# Recognition of a DUF1993 protein by a minibinder

A surface that mixes greasy side chains with charges and backbone polar groups poses a double problem: a binder must cover the nonpolar parts while compensating any polar group it takes away from water. The target here, a DUF1993 domain-containing protein from Alphaproteobacteria, presents such a site across its helices, strands and loops.

Target sequence: MATELYDLTVPGFTRGLRALSAILDKAVAHAATTGVDADDWLSLRLIDDMNPLIKQVQTACDSPKLAVARLSGMAAPVHDDSEKTIADLQVRIADTLAYIRSVPRSAIDGQESKEVTLTFPGGEMKFLGQPYATGFAVPNFYFHLTTAYGLLRQAGVPLGKRDYMGTPG

Starting binder, 66 residues: QRDFSAREILQIIVEHADEFDDDRLHLVMMIFEEKLEKERRAGKPPRKMTPEEREALAKARAKINQ

The two are predicted to dock like this:
Amino acid sequence: MATELYDLTVPGFTRGLRALSAILDKAVAHAATTGVDADDWLSLRLIDDMNPLIKQVQTACDSPKLAVARLSGMAAPVHDDSEKTIADLQVRIADTLAYIRSVPRSAIDGQESKEVTLTFPGGEMKFLGQPYATGFAVPNFYFHLTTAYGLLRQAGVPLGKRDYMGTPG
Amino acid sequence: QRDFSAREILQIIVEHADEFDDDRLHLVMMIFEEKLEKERRAGKPPRKMTPEEREALAKARAKINQ
């Protein structure tokens, strides 16, 4: 039995987004014990030319959302990057999980050769669903998830690799 | 549906990159680099880029590395 495109994408996106939510919960809990405001960490950057934590979390939500939308053809919620707090980001993570959960396996499976369309002023580009998913969307998601994890760990949140990997199902 | 050359994708980057969100810009840049490599393997000589084209690529690369 061949692995289907859904199996290569949605379970990992789901696990990773749940892990991100739990990581943010730990950040809030830790800040409370040390008398700091966890929302102040949203401006932290790994280095000056990388995006701050708030943007890392927003992009970690967008990569799986857009991947599922492009592979399935099903409309995704619009997010306008207006978050200001960790609580706002938790709403975005929940929205993203709810959207991904609403997309049936049948909308993604069998789409390995599906042409995913990227539109822009003046035209369209097309690319194949599986190389897009496994070569871009999945690695991009983990890049931003890992960066968010690392920023919070650097800030002193008591995180380990187990938090990044998520809970066993 | 037409297959874009590396040159045509570069022109899209020069003309439209500011209109892309980060995800879309990253994807366009990935496709551009794949096409460029495919053309090199096919023996096509590299085309000289204008200063405007170099600047647009440098700006796009800096943005997607964040």

All structures and outcomes described here are computational predictions, untested by experiment. Each mutant is made from, and compared with, the best design so far, called the baseline.

## 1. F4V/I9K/E19Y/Q66F

Predicted affinity is far lower for F4V/I9K/E19Y/Q66F, and the starting design remains the baseline. In that design, binder Phe4 and Ile9 both rest on target Met125, with Phe4 also reaching target Phe120. Binder Glu19 grazes target Pro121, and binder Gln66 forms a backbone hydrogen bond with target Asn51.

The mutant cannot be placed reliably on the target. A smaller side chain and a new charge beside Met125 may spoil the nonpolar packing, but the four effects cannot be separated.

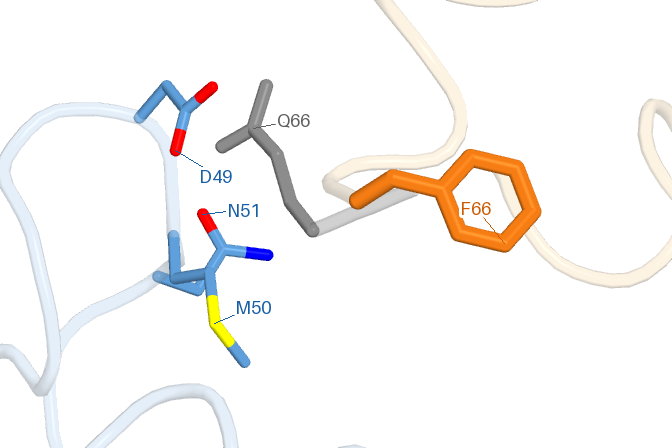
Q66F near target Asp49, Met50 and Asn51, with the mutant overlaid on the earlier pose, the old side chain gray, the new one orange and target residues blue. These views use one predicted model apiece and draw its polar contacts as dashes; a bond that most other predictions lack is treated as absent in the text.

## 2. F4Y/E19M/F20M/M30H

F4Y/E19M/F20M/M30H is predicted to improve binding and becomes the baseline. Binder Tyr4 leaves target Phe120, keeps Met125 and gains packing on Lys126, along with a hydrogen bond to its backbone. Binder His30 lies against target Phe136, as methionine does, and adds a hydrogen bond to the Gly135 backbone. Binder Met19 meets target Pro121 more fully than glutamate, and binder Met20 retains the contact with Phe120.

Elsewhere, binder Asp22 loses its salt bridge to target Lys55. Rings that both pack and hydrogen-bond may outweigh that loss, although no single substitution can be credited.

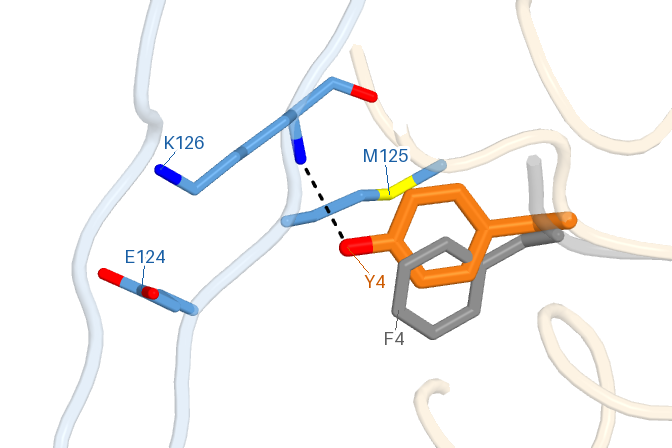
F4Y beside target Glu124, Met125 and Lys126, with the old binder overlaid on the new pose.

## 3. R2N/I9R/M20Q/D23E

With R2N/I9R/M20Q/D23E, predicted binding is greatly reduced, and the baseline stands. No dependable bound arrangement emerges. In the baseline, binder Ile9 and Met20 cover target Met125 and Phe120, binder Asp23 pairs with target Arg70, and binder Arg2 makes a backbone hydrogen bond to target Glu115. As in mutant 1, a cation at position 9 may be poorly suited to its nonpolar neighbour, though the other substitutions could also contribute.

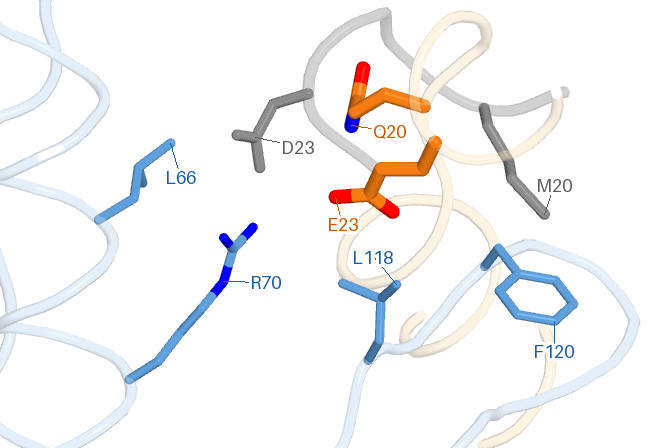
D23E and M20Q overlaid on the earlier pose, near target Leu66, Arg70, Leu118 and Phe120.

## 4. M20F/R24Q/V28I/E34D

The M20F/R24Q/V28I/E34D mutant has much lower predicted affinity and is discarded. Before substitution, binder Arg24 lies along target Leu118 and hydrogen-bonds to the Thr119 backbone. Binder Met20 and Val28 touch target Phe120 and Met125, respectively, while binder Glu34 has no stable partner. The mutant's placement is uncertain, and these contacts do not explain why mostly conservative changes cost so much.

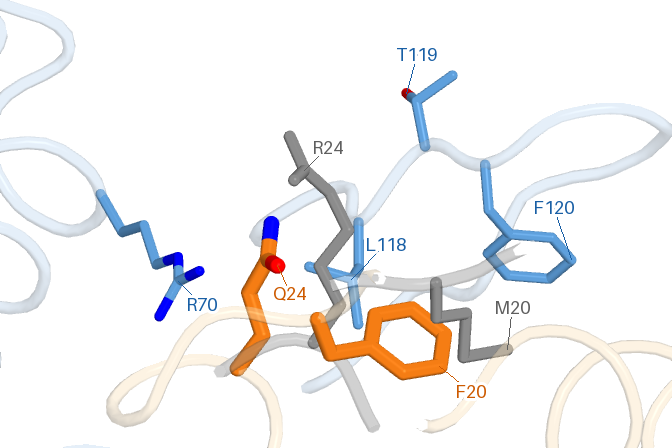
R24Q and M20F overlaid on the earlier pose, near target Arg70, Leu118, Thr119 and Phe120.

## 5. M20L

M20L leaves predicted binding essentially unchanged. Leucine sits against target Phe120 just as methionine does, suggesting that either medium-sized nonpolar side chain serves here. The baseline keeps Met20.

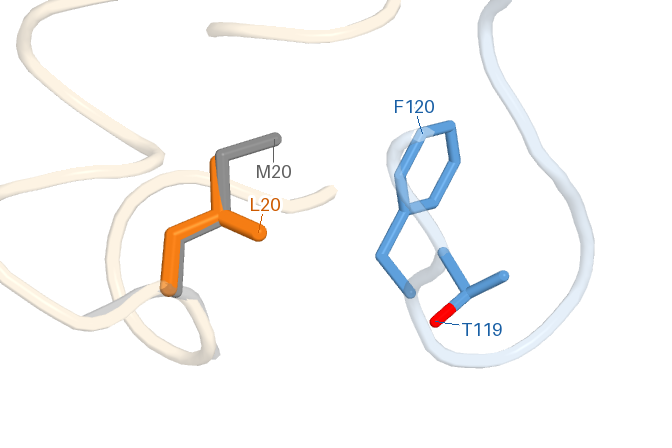
M20L beside target Thr119 and Phe120.

## 6. M20I/L27K/E34Q/Q66N

M20I/L27K/E34Q/Q66N is predicted to impair binding severely and is not retained. Binder Leu27 normally nests among target Leu118, Phe127, Tyr132 and Phe136. Burying a lysine charge there would be costly, a plausible reason why no convincing complex is found. However, the mutant also alters binder Met20, which touches target Phe120, and binder Gln66, whose backbone bonds to target Asn51, so the cause is not isolated.

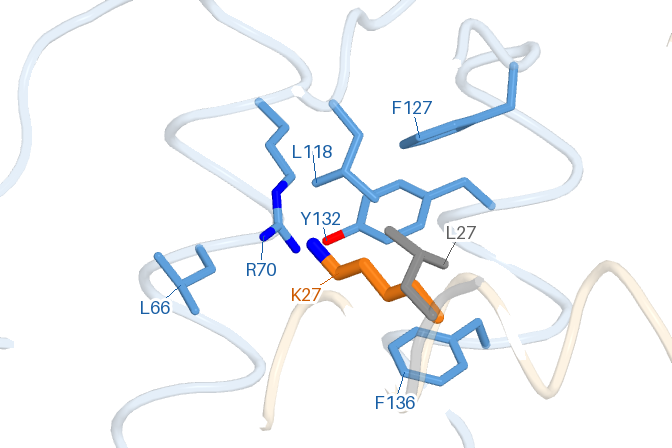
L27K overlaid on the earlier pose, among target Leu118, Phe127, Tyr132 and Phe136.

## 7. H26D

Predicted affinity is higher with H26D, which joins the baseline. Both histidine and aspartate contact target Phe136, and no new hydrogen bond or salt bridge appears. Binder Gln1 even loses a backbone hydrogen bond to target Glu115. The gain belongs to this one substitution, but the contacts do not account for it.

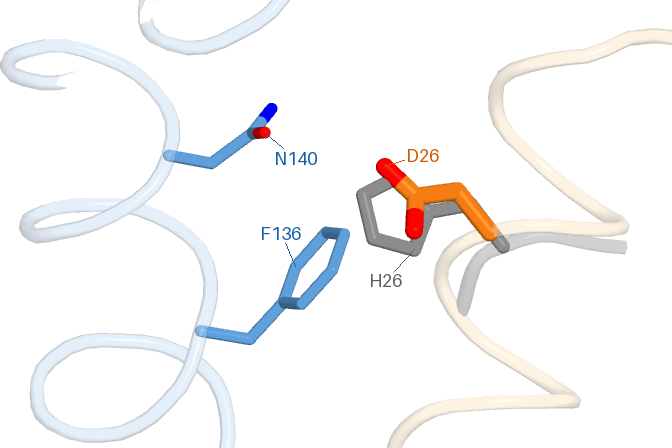
H26D beside target Phe136 and Asn140.

## 8. R2T/Y4E/M20F/R24D

For R2T/Y4E/M20F/R24D, predicted binding is sharply reduced, leaving the baseline as it is. Binder Glu4 only brushes target Lys126, giving up the packing and hydrogen bond of tyrosine. Binder Asp24 still touches target Leu118 but lacks arginine's bond to Thr119, and neighbouring binder Asp23 loses target Leu66 and Arg70.

Binder Thr2 gains target Phe127, and binder Phe20 keeps Phe120. Losing the ring at position 4 and placing two carboxylates side by side may both outweigh these contacts.

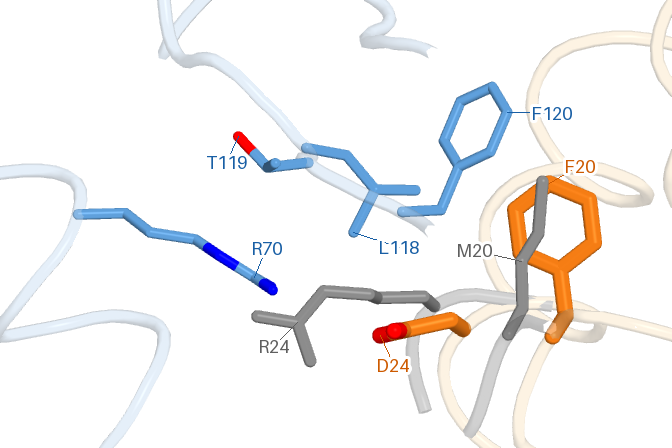
R24D and M20F near target Arg70, Leu118, Thr119 and Phe120.

## 9. I31E

I31E is predicted to impair binding, so the binder keeps Ile31. Glutamate reaches the same target residues as isoleucine, Met125 and Phe127. Neither can balance a carboxylate, so the loss probably reflects a charge partly withdrawn from water without compensation.

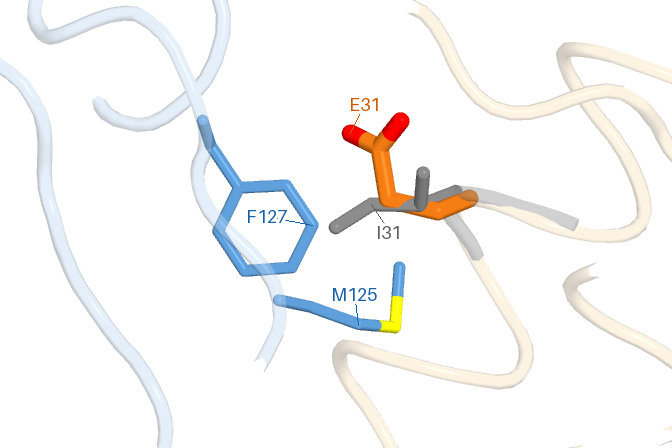
I31E against target Met125 and Phe127.

## 10. R2K/I12V/R24E/I31R

Predicted affinity is lower for R2K/I12V/R24E/I31R, and the mutant is set aside. Binder Val12 keeps target Phe120 and Met125 with one carbon fewer, while binder Arg31 brings a charge against Met125 and Phe127. Binder Glu24 loses the bond to target Thr119 and only skims Arg70 and Leu118, and binder Lys2 has no lasting contact. Poorer nonpolar packing may be responsible, despite a restored salt bridge from binder Asp22 to target Lys55.

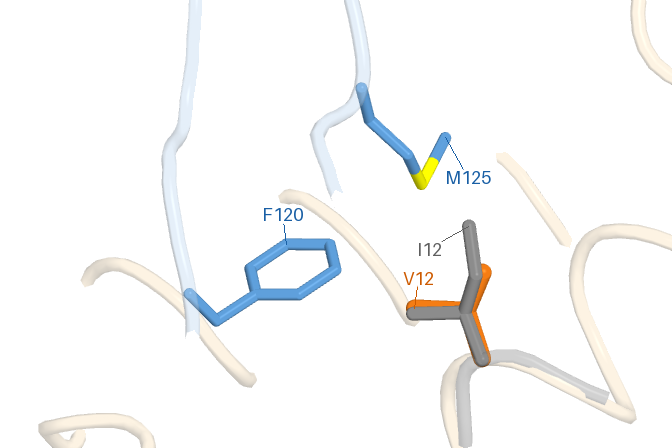
I12V beside target Phe120 and Met125.

## 11. K35Q

Predicted binding is about the same after K35Q. Neither side chain engages the target consistently, which probably explains why removing the charge matters little. Lys35 stays in the baseline.

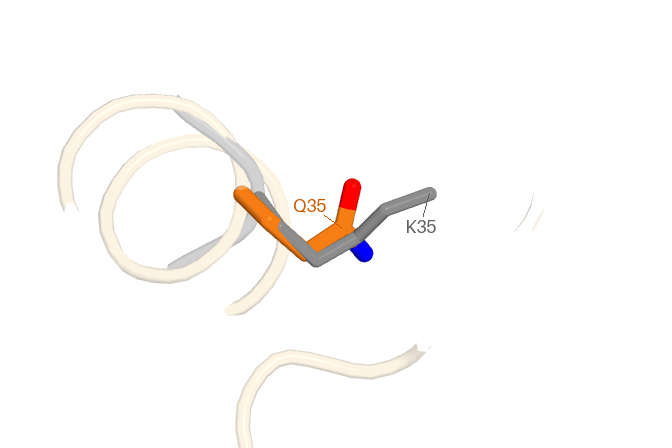
K35Q, with no target residue near enough to be drawn.

## 12. Y4H/L27F/H30Y/I31V

Y4H/L27F/H30Y/I31V lowers predicted affinity and is not carried forward. Binder His4 retains target Met125 but loses Lys126 and its backbone hydrogen bond. Binder Val31 retains target Phe127 but loses Met125, as does the unchanged binder Val28.

Binder Phe27 keeps leucine's neighbours, and binder Tyr30 contacts target Phe136 while hydrogen-bonding to the Gly135 backbone. The smaller residues at positions 4 and 31 are plausible causes, although crowding by the larger ones cannot be excluded.

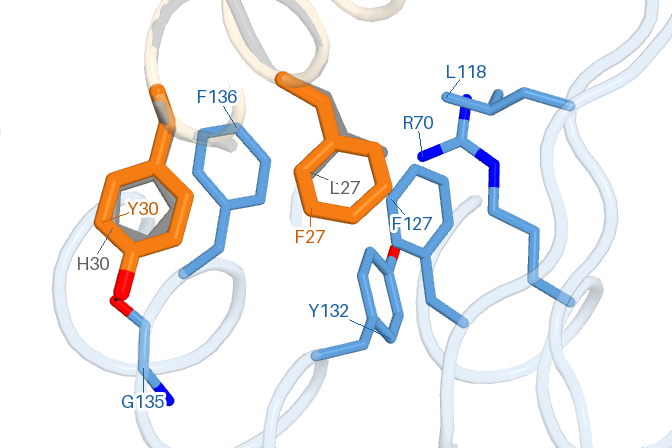
L27F and H30Y among target Leu118, Phe127, Tyr132, Gly135 and Phe136.

## 13. I31S

With I31S, predicted binding is reduced, and the baseline is retained. Isoleucine spans target Met125 and Phe127, whereas the short, polar serine reaches only Phe127. Taken with the glutamate, arginine and valine mutants, this suggests that position 31 needs both reach and nonpolar character.

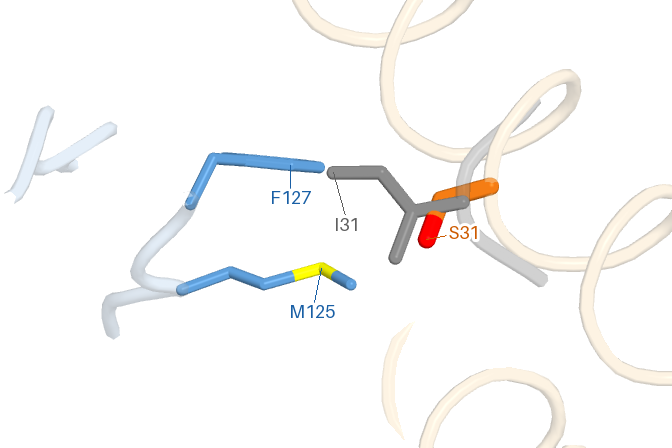
I31S beside target Met125 and Phe127.

## 14. R2I/Y4W/M19W/H30F

The combination R2I/Y4W/M19W/H30F is predicted to impair binding and is dropped. Binder Trp4 keeps target Met125 but shifts its hydrogen bond from the backbone of Lys126 to that of Glu124, which binder Ile2 just grazes. Binder Trp19 loses target Pro121, binder His16 loses its bond to the same residue, and binder Phe30 lies on target Gly135 and Phe136. The extra hydrophobic bulk appears to disturb the existing fit.

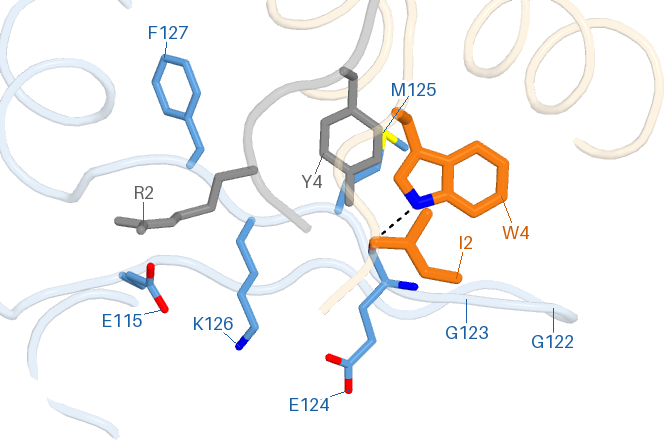
Y4W and R2I near target Glu115 and the stretch from Gly122 to Phe127.

## 15. L27R

Predicted affinity is far lower with L27R, so the binder keeps Leu27. This substitution alone leaves the binder without a reliable position on the target. Leucine's neighbours, target Leu118, Phe127, Tyr132 and Phe136, presumably cannot accommodate a long, charged side chain, which supports the reading of L27K in mutant 6.

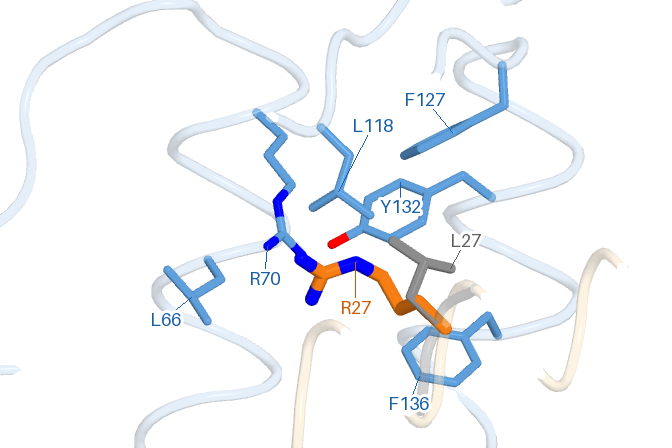
L27R overlaid on the earlier pose, among target Leu118, Phe127, Tyr132 and Phe136.

## 16. R2T/H16Y/D23Y/R24D

Predicted binding is improved by R2T/H16Y/D23Y/R24D, and all four substitutions are kept. Binder Tyr23 gives up aspartate's salt bridge to target Arg70, but hydrogen-bonds to target Ser63 and Tyr132 while lying against target Leu66 and Phe136. Binder Asp24 takes over the pairing with Arg70, losing the bond to Thr119 but keeping Leu118. Binder Tyr16 stays on target Phe120 and bonds to the backbone of Gly122 instead of Pro121. Binder Thr2 settles against target Glu115 and Lys126 to Leu128, where arginine makes only glancing contact.

R2T and R24D also occur in mutant 8, so their value seems to depend on their companions. Here the acidic residue moves from position 23 to 24, which may let a ring join the interface without leaving Arg70 unpaired.

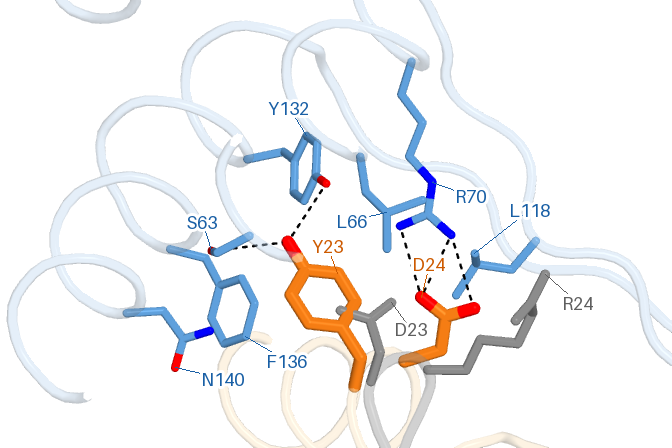
D23Y and R24D among target Ser63, Leu66, Arg70, Leu118, Tyr132 and Phe136.

## What the target asks of a binder

Mutant 16 is the best design overall, with far higher predicted affinity than the start. It carries R2T/F4Y/H16Y/E19M/F20M/D23Y/R24D/H26D/M30H.

Final sequence: QTDYSAREILQIIVEYADMMDDYDLDLVMHIFEEKLEKERRAGKPPRKMTPEEREALAKARAKINQ

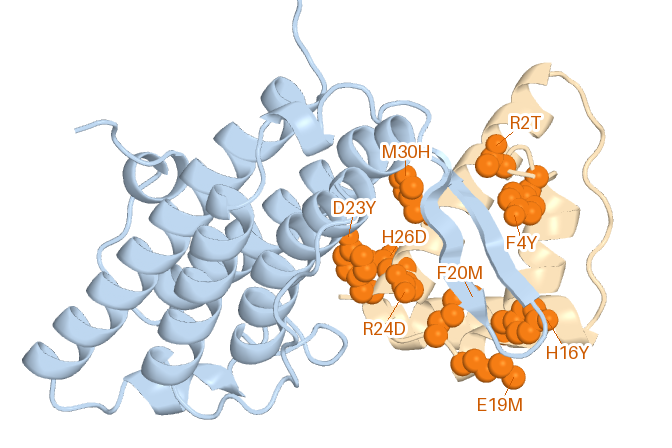
The whole final complex, with the target pale blue, the binder pale orange and side chains that differ from the start as orange spheres.

The predictions favor a nonpolar centre. Binder Leu27 and Ile31, both supported by single substitutions, together cover target Met125, Phe127, Tyr132 and Phe136. Binder Ile9, Ile12, Met19, Val28 and methionine or leucine at position 20 extend that cover over target Phe120, Pro121 and Met125.

Around this centre, they favor rings that both pack and hydrogen-bond: tyrosine at binder positions 4, 16 and 23, and histidine at 30. These come with threonine at 2 and an aspartate at 24 facing target Arg70, and all are supported only in combination. Aspartate at 26 is favored on its own, for reasons that remain unclear.

The predictions argue against positive charge at binder position 27 and probably at 9, against charged or short side chains at 31, and against adding bulk or removing rings where doing so sacrifices hydrogen bonds to the target's backbone.